# Editing a nanobody against a DUF35 domain-containing protein

The target is a DUF35 domain-containing protein from Pseudomonadota.

Target sequence: MFVKQCEWISKDALEAMLTIGDTETQCVAFCHPCHMNVGDMLLEPVLAISIKNVAKMAAGSQPYVLRIDDGFVYEILAEVASVEKSLVVAGEITIELDDVLPGDINVGDMISFSCGRLDVIS

Starting nanobody, numbered sequentially along the chain: QLQLVESGGGLVQAGGSLRLSCTASGSIRRMGWFRQGPGKEREFVASIYWRSGRTYYADSVKGRFTISRDNAKNTLYLQMNSLKSEDTAVYYCAAEARSSTLPGDWHWGKGTRVTVSS

All structures and binding effects described here are computed predictions, not laboratory measurements.

1. The binder's Trp50 has no stable contact with the target. What comes of changing tryptophan 50 to isoleucine? Prediction: The design scores above the starting nanobody and becomes the baseline. Ile50 makes no stable contact either, but binder Arg29 gains a hydrogen bond to target Ser50, and binder Glu41 and Glu43 settle against target Asp12. The benefit is probably indirect, perhaps through how the nanobody sits.

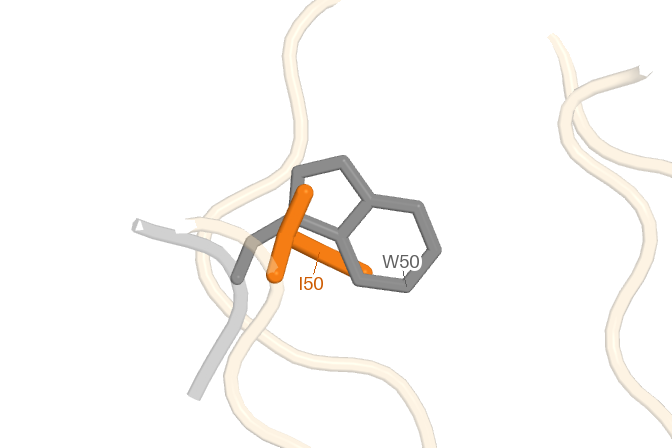
Binder tryptophan 50 to isoleucine, with the old side chain in gray, the new one in orange, and no target residue (blue in other close-ups) near enough to draw. Each close-up shows one of several predicted models, with close polar atoms joined by dashes; the discussion ignores those that don't recur across predictions.

2. Binder Glu96 forms a salt bridge with target Arg117. What happens on shortening glutamate 96 to aspartate? Prediction: The edit is predicted to be harmful and is dropped. Asp96 keeps the bridge, and binder Tyr56 gains contact with target Ser122. The contacts do not explain the decline, though a shorter side chain may pair at a poorer angle.

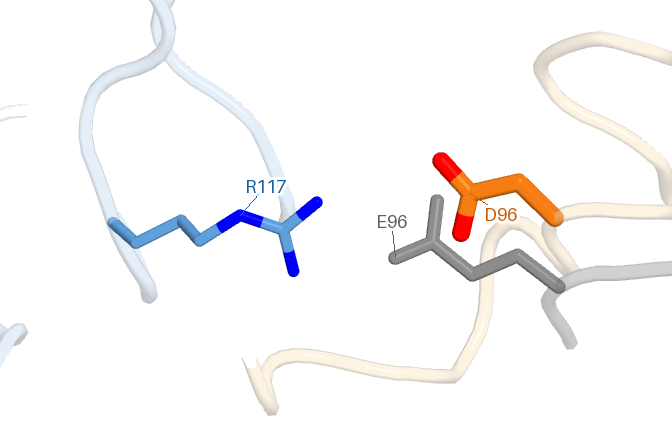
Binder glutamate 96 to aspartate, beside target Arg117.

3. Binder Thr101 rests against target Gly116 and has a backbone hydrogen bond with target Arg117. How does threonine 101 to serine fare? Prediction: It scores about level with the baseline, so threonine stays. Ser101 keeps these contacts and adds a hydrogen bond to target Ser50, while binder Pro103 loses touch with Arg117. Threonine's methyl group appears dispensable.

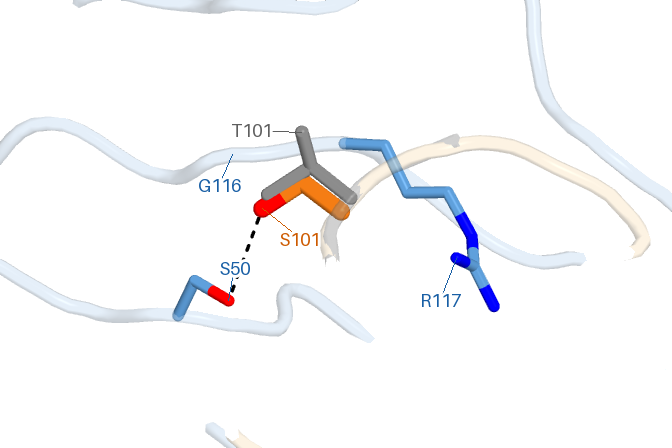
Binder threonine 101 to serine, with target Ser50, Gly116 and Arg117.

4. At the same site, against target Gly116 and Arg117, what follows from changing the binder's threonine 101 to glutamine? Prediction: The design scores far below the baseline and is set aside. No reliable bound arrangement emerges, so there are no contacts to interpret. Glutamine may be too long for a spot so near the target's backbone.

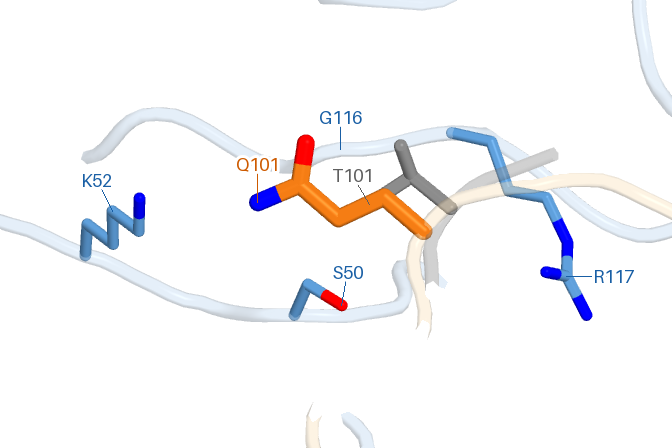
Binder threonine 101 to glutamine, with target Ser50, Lys52, Gly116 and Arg117.

5. Binder Pro103 nestles among target Met17, Phe30, Phe72 and Arg117. What does proline 103 to leucine do? Prediction: This edit is predicted to be very harmful, and proline stays. The nanobody can no longer be placed with confidence. Leucine is also hydrophobic, which suggests that this largely nonpolar patch needs proline's compact shape or its restraint on the loop.

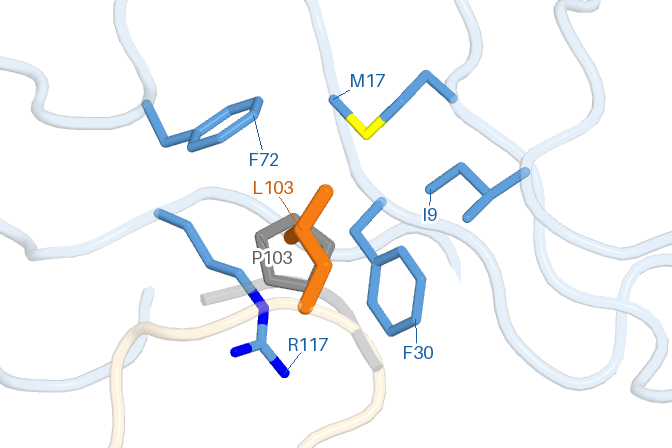
Binder proline 103 to leucine, among target Ile9, Met17, Phe30, Phe72 and Arg117.

6. Binder Leu102 meets target Arg117 through a backbone hydrogen bond. What is the effect of leucine 102 to tryptophan? Prediction: The design scores below the baseline and is not kept. Trp102 lies against target Phe72, but the backbone bond disappears. Accommodating the large ring may alter the loop's shape.

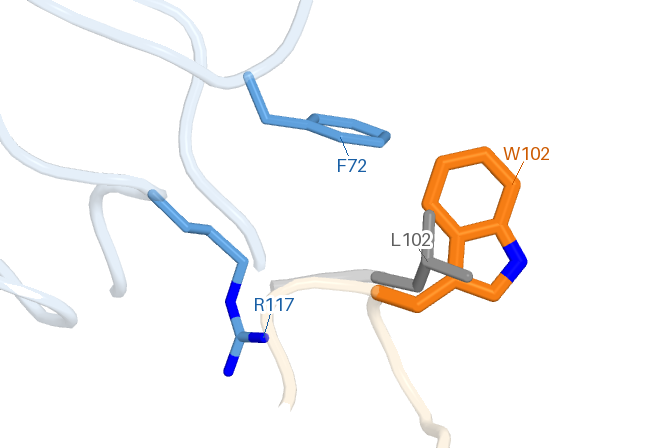
Binder leucine 102 to tryptophan, near target Phe72 and Arg117.

7. Starting again from that backbone bond to target Arg117, how does the binder respond to leucine 102 to proline? Prediction: The edit is predicted to be harmful, so leucine remains. Pro102 retains the bond, so losing it cannot explain both results at this position. Leucine may support a loop shape that neither replacement reproduces.

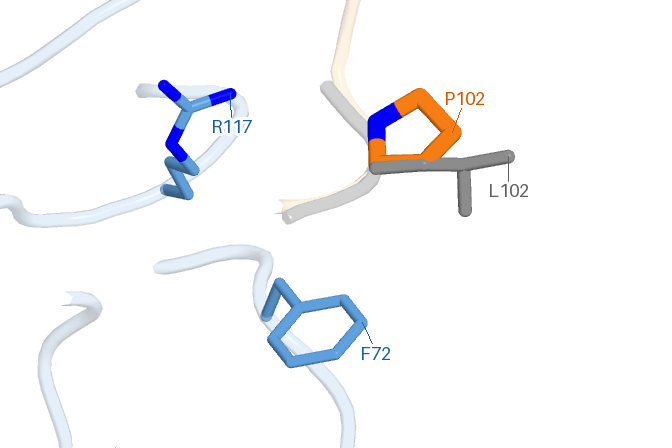
Binder leucine 102 to proline, near target Phe72 and Arg117.

8. Binder Thr101 still touches target Gly116 and bonds with target Arg117. What about threonine 101 to asparagine? Prediction: The edit is predicted to be harmless but no improvement, and is not adopted. Asn101 preserves those contacts and hydrogen-bonds to target Ser50. At target His32, binder Phe34 gains contact while binder Arg30 loses its hydrogen bond. Being one carbon shorter than glutamine may be what lets asparagine fit.

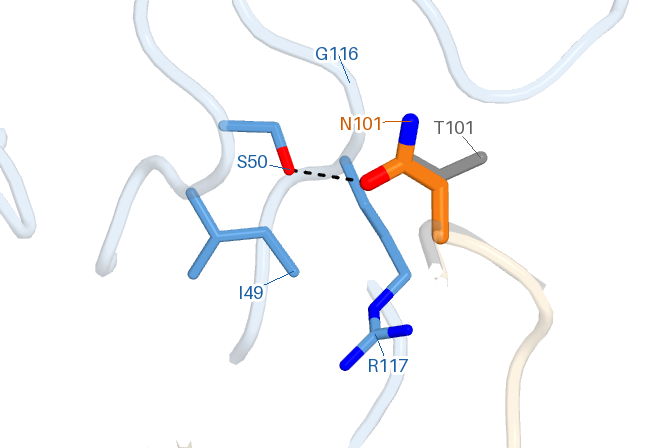
Binder threonine 101 to asparagine, with target Ile49, Ser50, Gly116 and Arg117.

9. Target Met17, Phe30, Phe72 and Arg117 surround binder Pro103. Where does proline 103 to glutamine leave the design? Prediction: It scores far below the baseline, with no trustworthy model of the complex, and is discarded. Polar and nonpolar replacements both fare badly, pointing to the proline ring itself as the likely requirement.

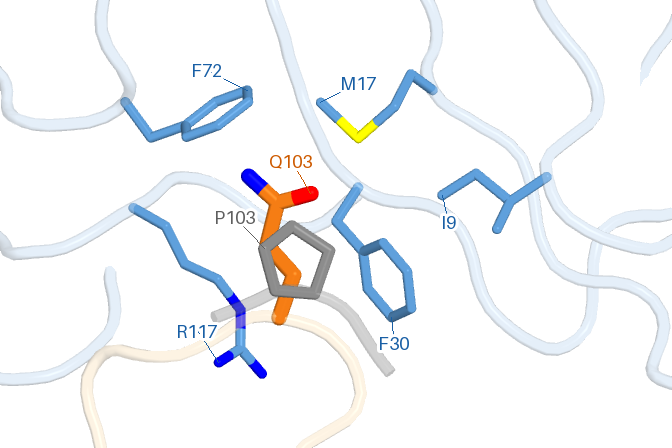
Binder proline 103 to glutamine, among target Ile9, Met17, Phe30, Phe72 and Arg117.

10. Binder Ser52 makes no lasting contact with the target. What results from serine 52 to asparagine? Prediction: The edit is predicted to be helpful and joins Ile50 in the baseline. Asn52 also lacks a lasting contact, but its neighbor Arg51 gains a salt bridge with target Asp98. Binder Arg30 loses its hydrogen bond to target His32, and binder Arg54 its bridge to target Glu96. Asparagine may act by repositioning the loop that carries Arg51.

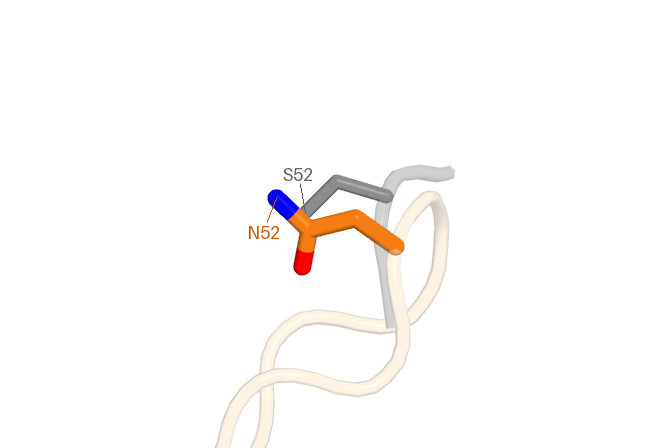
Binder serine 52 to asparagine, with no target residue close enough to show.

11. In this baseline, binder Glu96 still pairs with target Arg117. How does glutamate 96 to aspartate fare now? Prediction: It again scores below the baseline and is dropped. The salt bridge persists, while binder Glu41 sits near the similarly negative target Asp12. The repeated result suggests that glutamate's reach matters along with its charge.

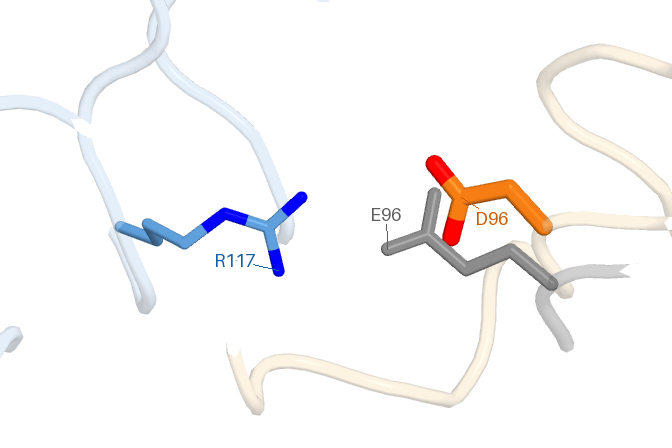
Binder glutamate 96 to aspartate, next to target Arg117.

12. Binder Thr101 lies on target Gly116 and has its backbone bond to target Arg117. What happens with threonine 101 to tryptophan? Prediction: The design scores far below the baseline, and threonine is retained. Trp101 keeps the local contacts, but binder Arg51 loses its packing and salt bridge with target Asp98. Binder Arg29 touches Asp98 instead, and binder Arg30 and Arg54 regain their bonds to target His32 and Glu96, respectively. As with glutamine, size is the likely problem, here perhaps shifting the wider interface.

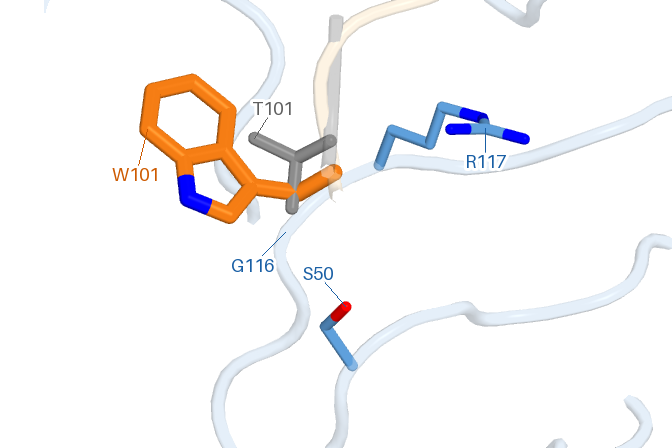
Binder threonine 101 to tryptophan, with target Ser50, Gly116 and Arg117.

13. Binder Arg51 forms salt bridges with target Glu96 and Asp98 and lies against the latter. What does arginine 51 to tyrosine bring? Prediction: The edit is predicted to be harmful and is left out. Tyr51 touches Asp98 but forms no salt bridge. Binder Arg30 gains packing with target His32, and binder Glu41 loses it with target Asp12. This acidic patch probably prefers a positive partner.

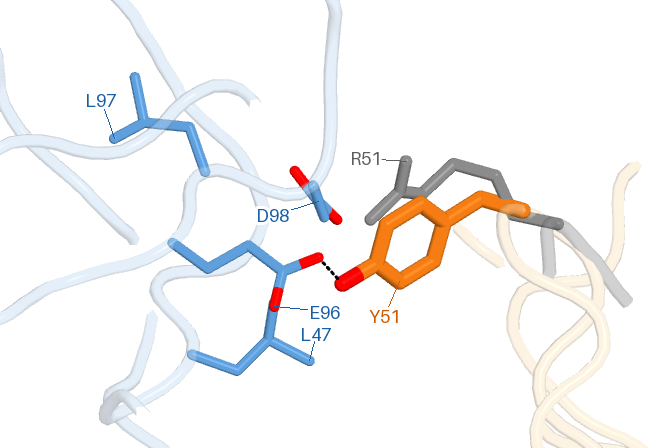
Binder arginine 51 to tyrosine, with target Leu47, Glu96, Leu97 and Asp98.

14. Binder Glu96 pairs its charge with target Arg117. What follows from glutamate 96 to glycine? Prediction: Scoring far below the baseline, the design is discarded. Its position on the target is uncertain. Glycine removes the charge and loosens the backbone, and either could explain why it costs more than aspartate.

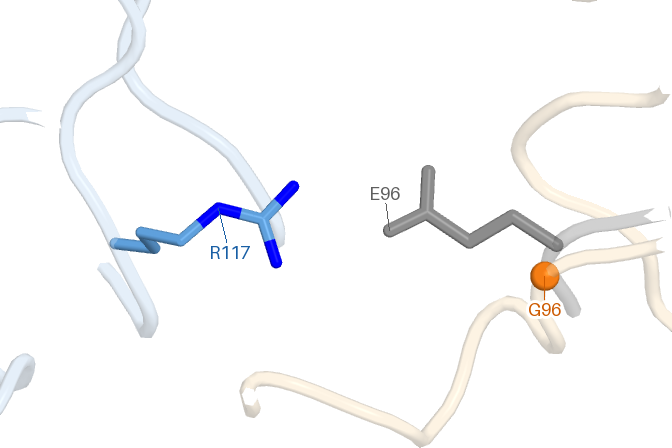
Binder glutamate 96 to glycine, beside target Arg117.

15. Binder Arg30 can hydrogen-bond to the backbone of target His32 and lies near the likewise positive target Arg117. What does reversing the charge, arginine 30 to glutamate, do? Prediction: The design roughly matches the baseline, which keeps arginine. Glu30 and binder Tyr49 hydrogen-bond to His32, while binder Phe44 and Trp106 lose contact with it. Binder Arg54 gains a salt bridge to target Glu96 as binder Arg51 loses its bridge to target Asp98. The gains and losses may cancel.

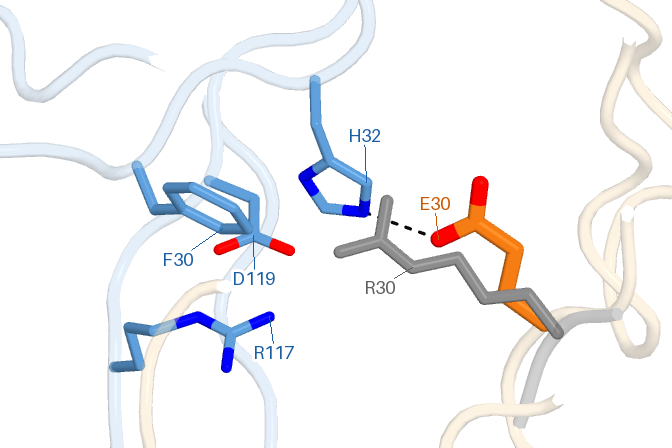
Binder arginine 30 to glutamate, with target Phe30, His32, Arg117 and Asp119.

16. Binder Tyr49 leans on target Leu47 and Ile121. How does tyrosine 49 to arginine compare? Prediction: The design scores far above the baseline and replaces it. Arg49 gives up Ile121, keeps Leu47, and forms salt bridges with target Glu96 and Asp98. Binder Arg30 gains packing and a hydrogen bond at target His32, which binder Phe44 and Trp106 no longer touch. Arginine probably suits this boundary because its hydrocarbon stem covers the leucine while its charged tip reaches the acids.

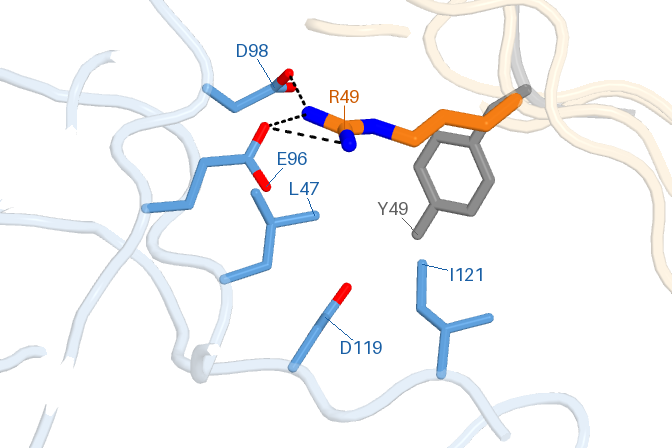
Binder tyrosine 49 to arginine, with target Leu47, Glu96, Asp98, Asp119 and Ile121.

17. Binder Glu96 remains bridged to target Arg117. What is the effect of glutamate 96 to glutamine? Prediction: The edit is predicted to be harmful, so glutamate stays. Gln96 only grazes target Phe30 and Arg117. Binder Arg30 gains contact with target Ile121, and binder Arg29 is no longer close to Arg117. Since glutamine is about the same size as glutamate, the missing charge is the likely cause.

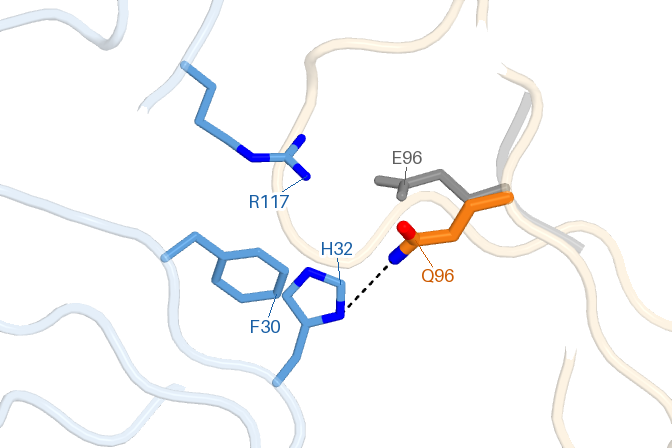
Binder glutamate 96 to glutamine, with target Phe30, His32 and Arg117.

18. Binder Arg51 now lies along target Asp98 and Asp99, with a salt bridge to the former and a hydrogen bond to the latter's backbone. What comes of arginine 51 to asparagine? Prediction: The design scores far below the baseline and is not kept. Asn51 only hydrogen-bonds to Asp98, and binder Arg98 also loses its bridge to that residue. Binder Phe44 and Trp106 return to target His32, but binder Arg30 loses its hydrogen bond there, and binder Glu41 its packing with target Asp12. A short, neutral side chain seems a poor match for the acidic patch.

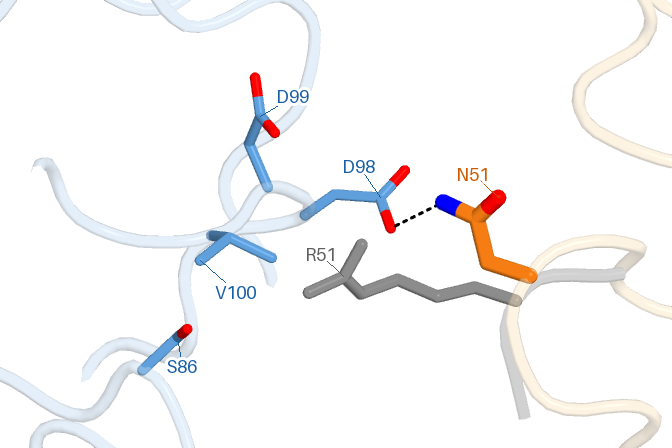
Binder arginine 51 to asparagine, with target Ser86, Asp98, Asp99 and Val100.

The best design overall carries tryptophan 50 to isoleucine, serine 52 to asparagine and tyrosine 49 to arginine. It scores far above the starting nanobody, and its interface is predicted with confidence.

Final sequence: QLQLVESGGGLVQAGGSLRLSCTASGSIRRMGWFRQGPGKEREFVASIRIRNGRTYYADSVKGRFTISRDNAKNTLYLQMNSLKSEDTAVYYCAAEARSSTLPGDWHWGKGTRVTVSS

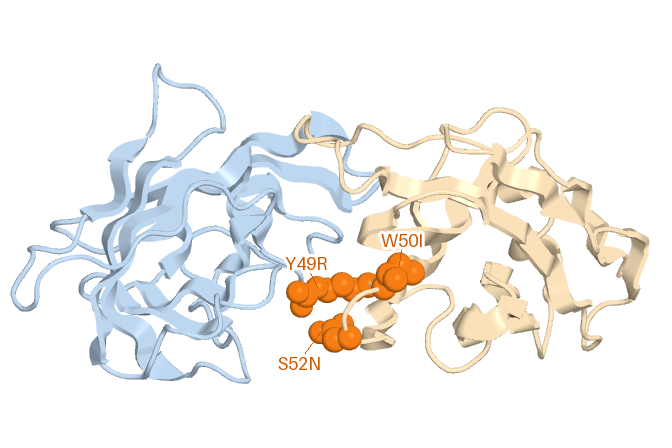
The whole final complex, with the target in pale blue, the binder in pale orange and the side chains that differ from the start as orange spheres.

What does this target want from a binder? The predictions favor long, positive side chains facing target Glu96, Asp98 and Asp99, supplied by arginines at binder positions 49 and 51. Beside them, Ile50 and Asn52 are favored, apparently for indirect reasons.

Around target Arg117, the predictions favor glutamate at binder position 96, probably for both charge and reach. They also favor a small polar residue at 101 (threonine, serine or asparagine), leucine at 102, and proline at 103 against target Met17, Phe30 and Phe72. Binder position 30 tolerates either arginine or glutamate.

The predictions weigh against removing the charge at binder position 51, shortening or neutralizing binder Glu96, putting a long or bulky side chain at 101, using tryptophan or proline at 102, and giving up the proline at 103.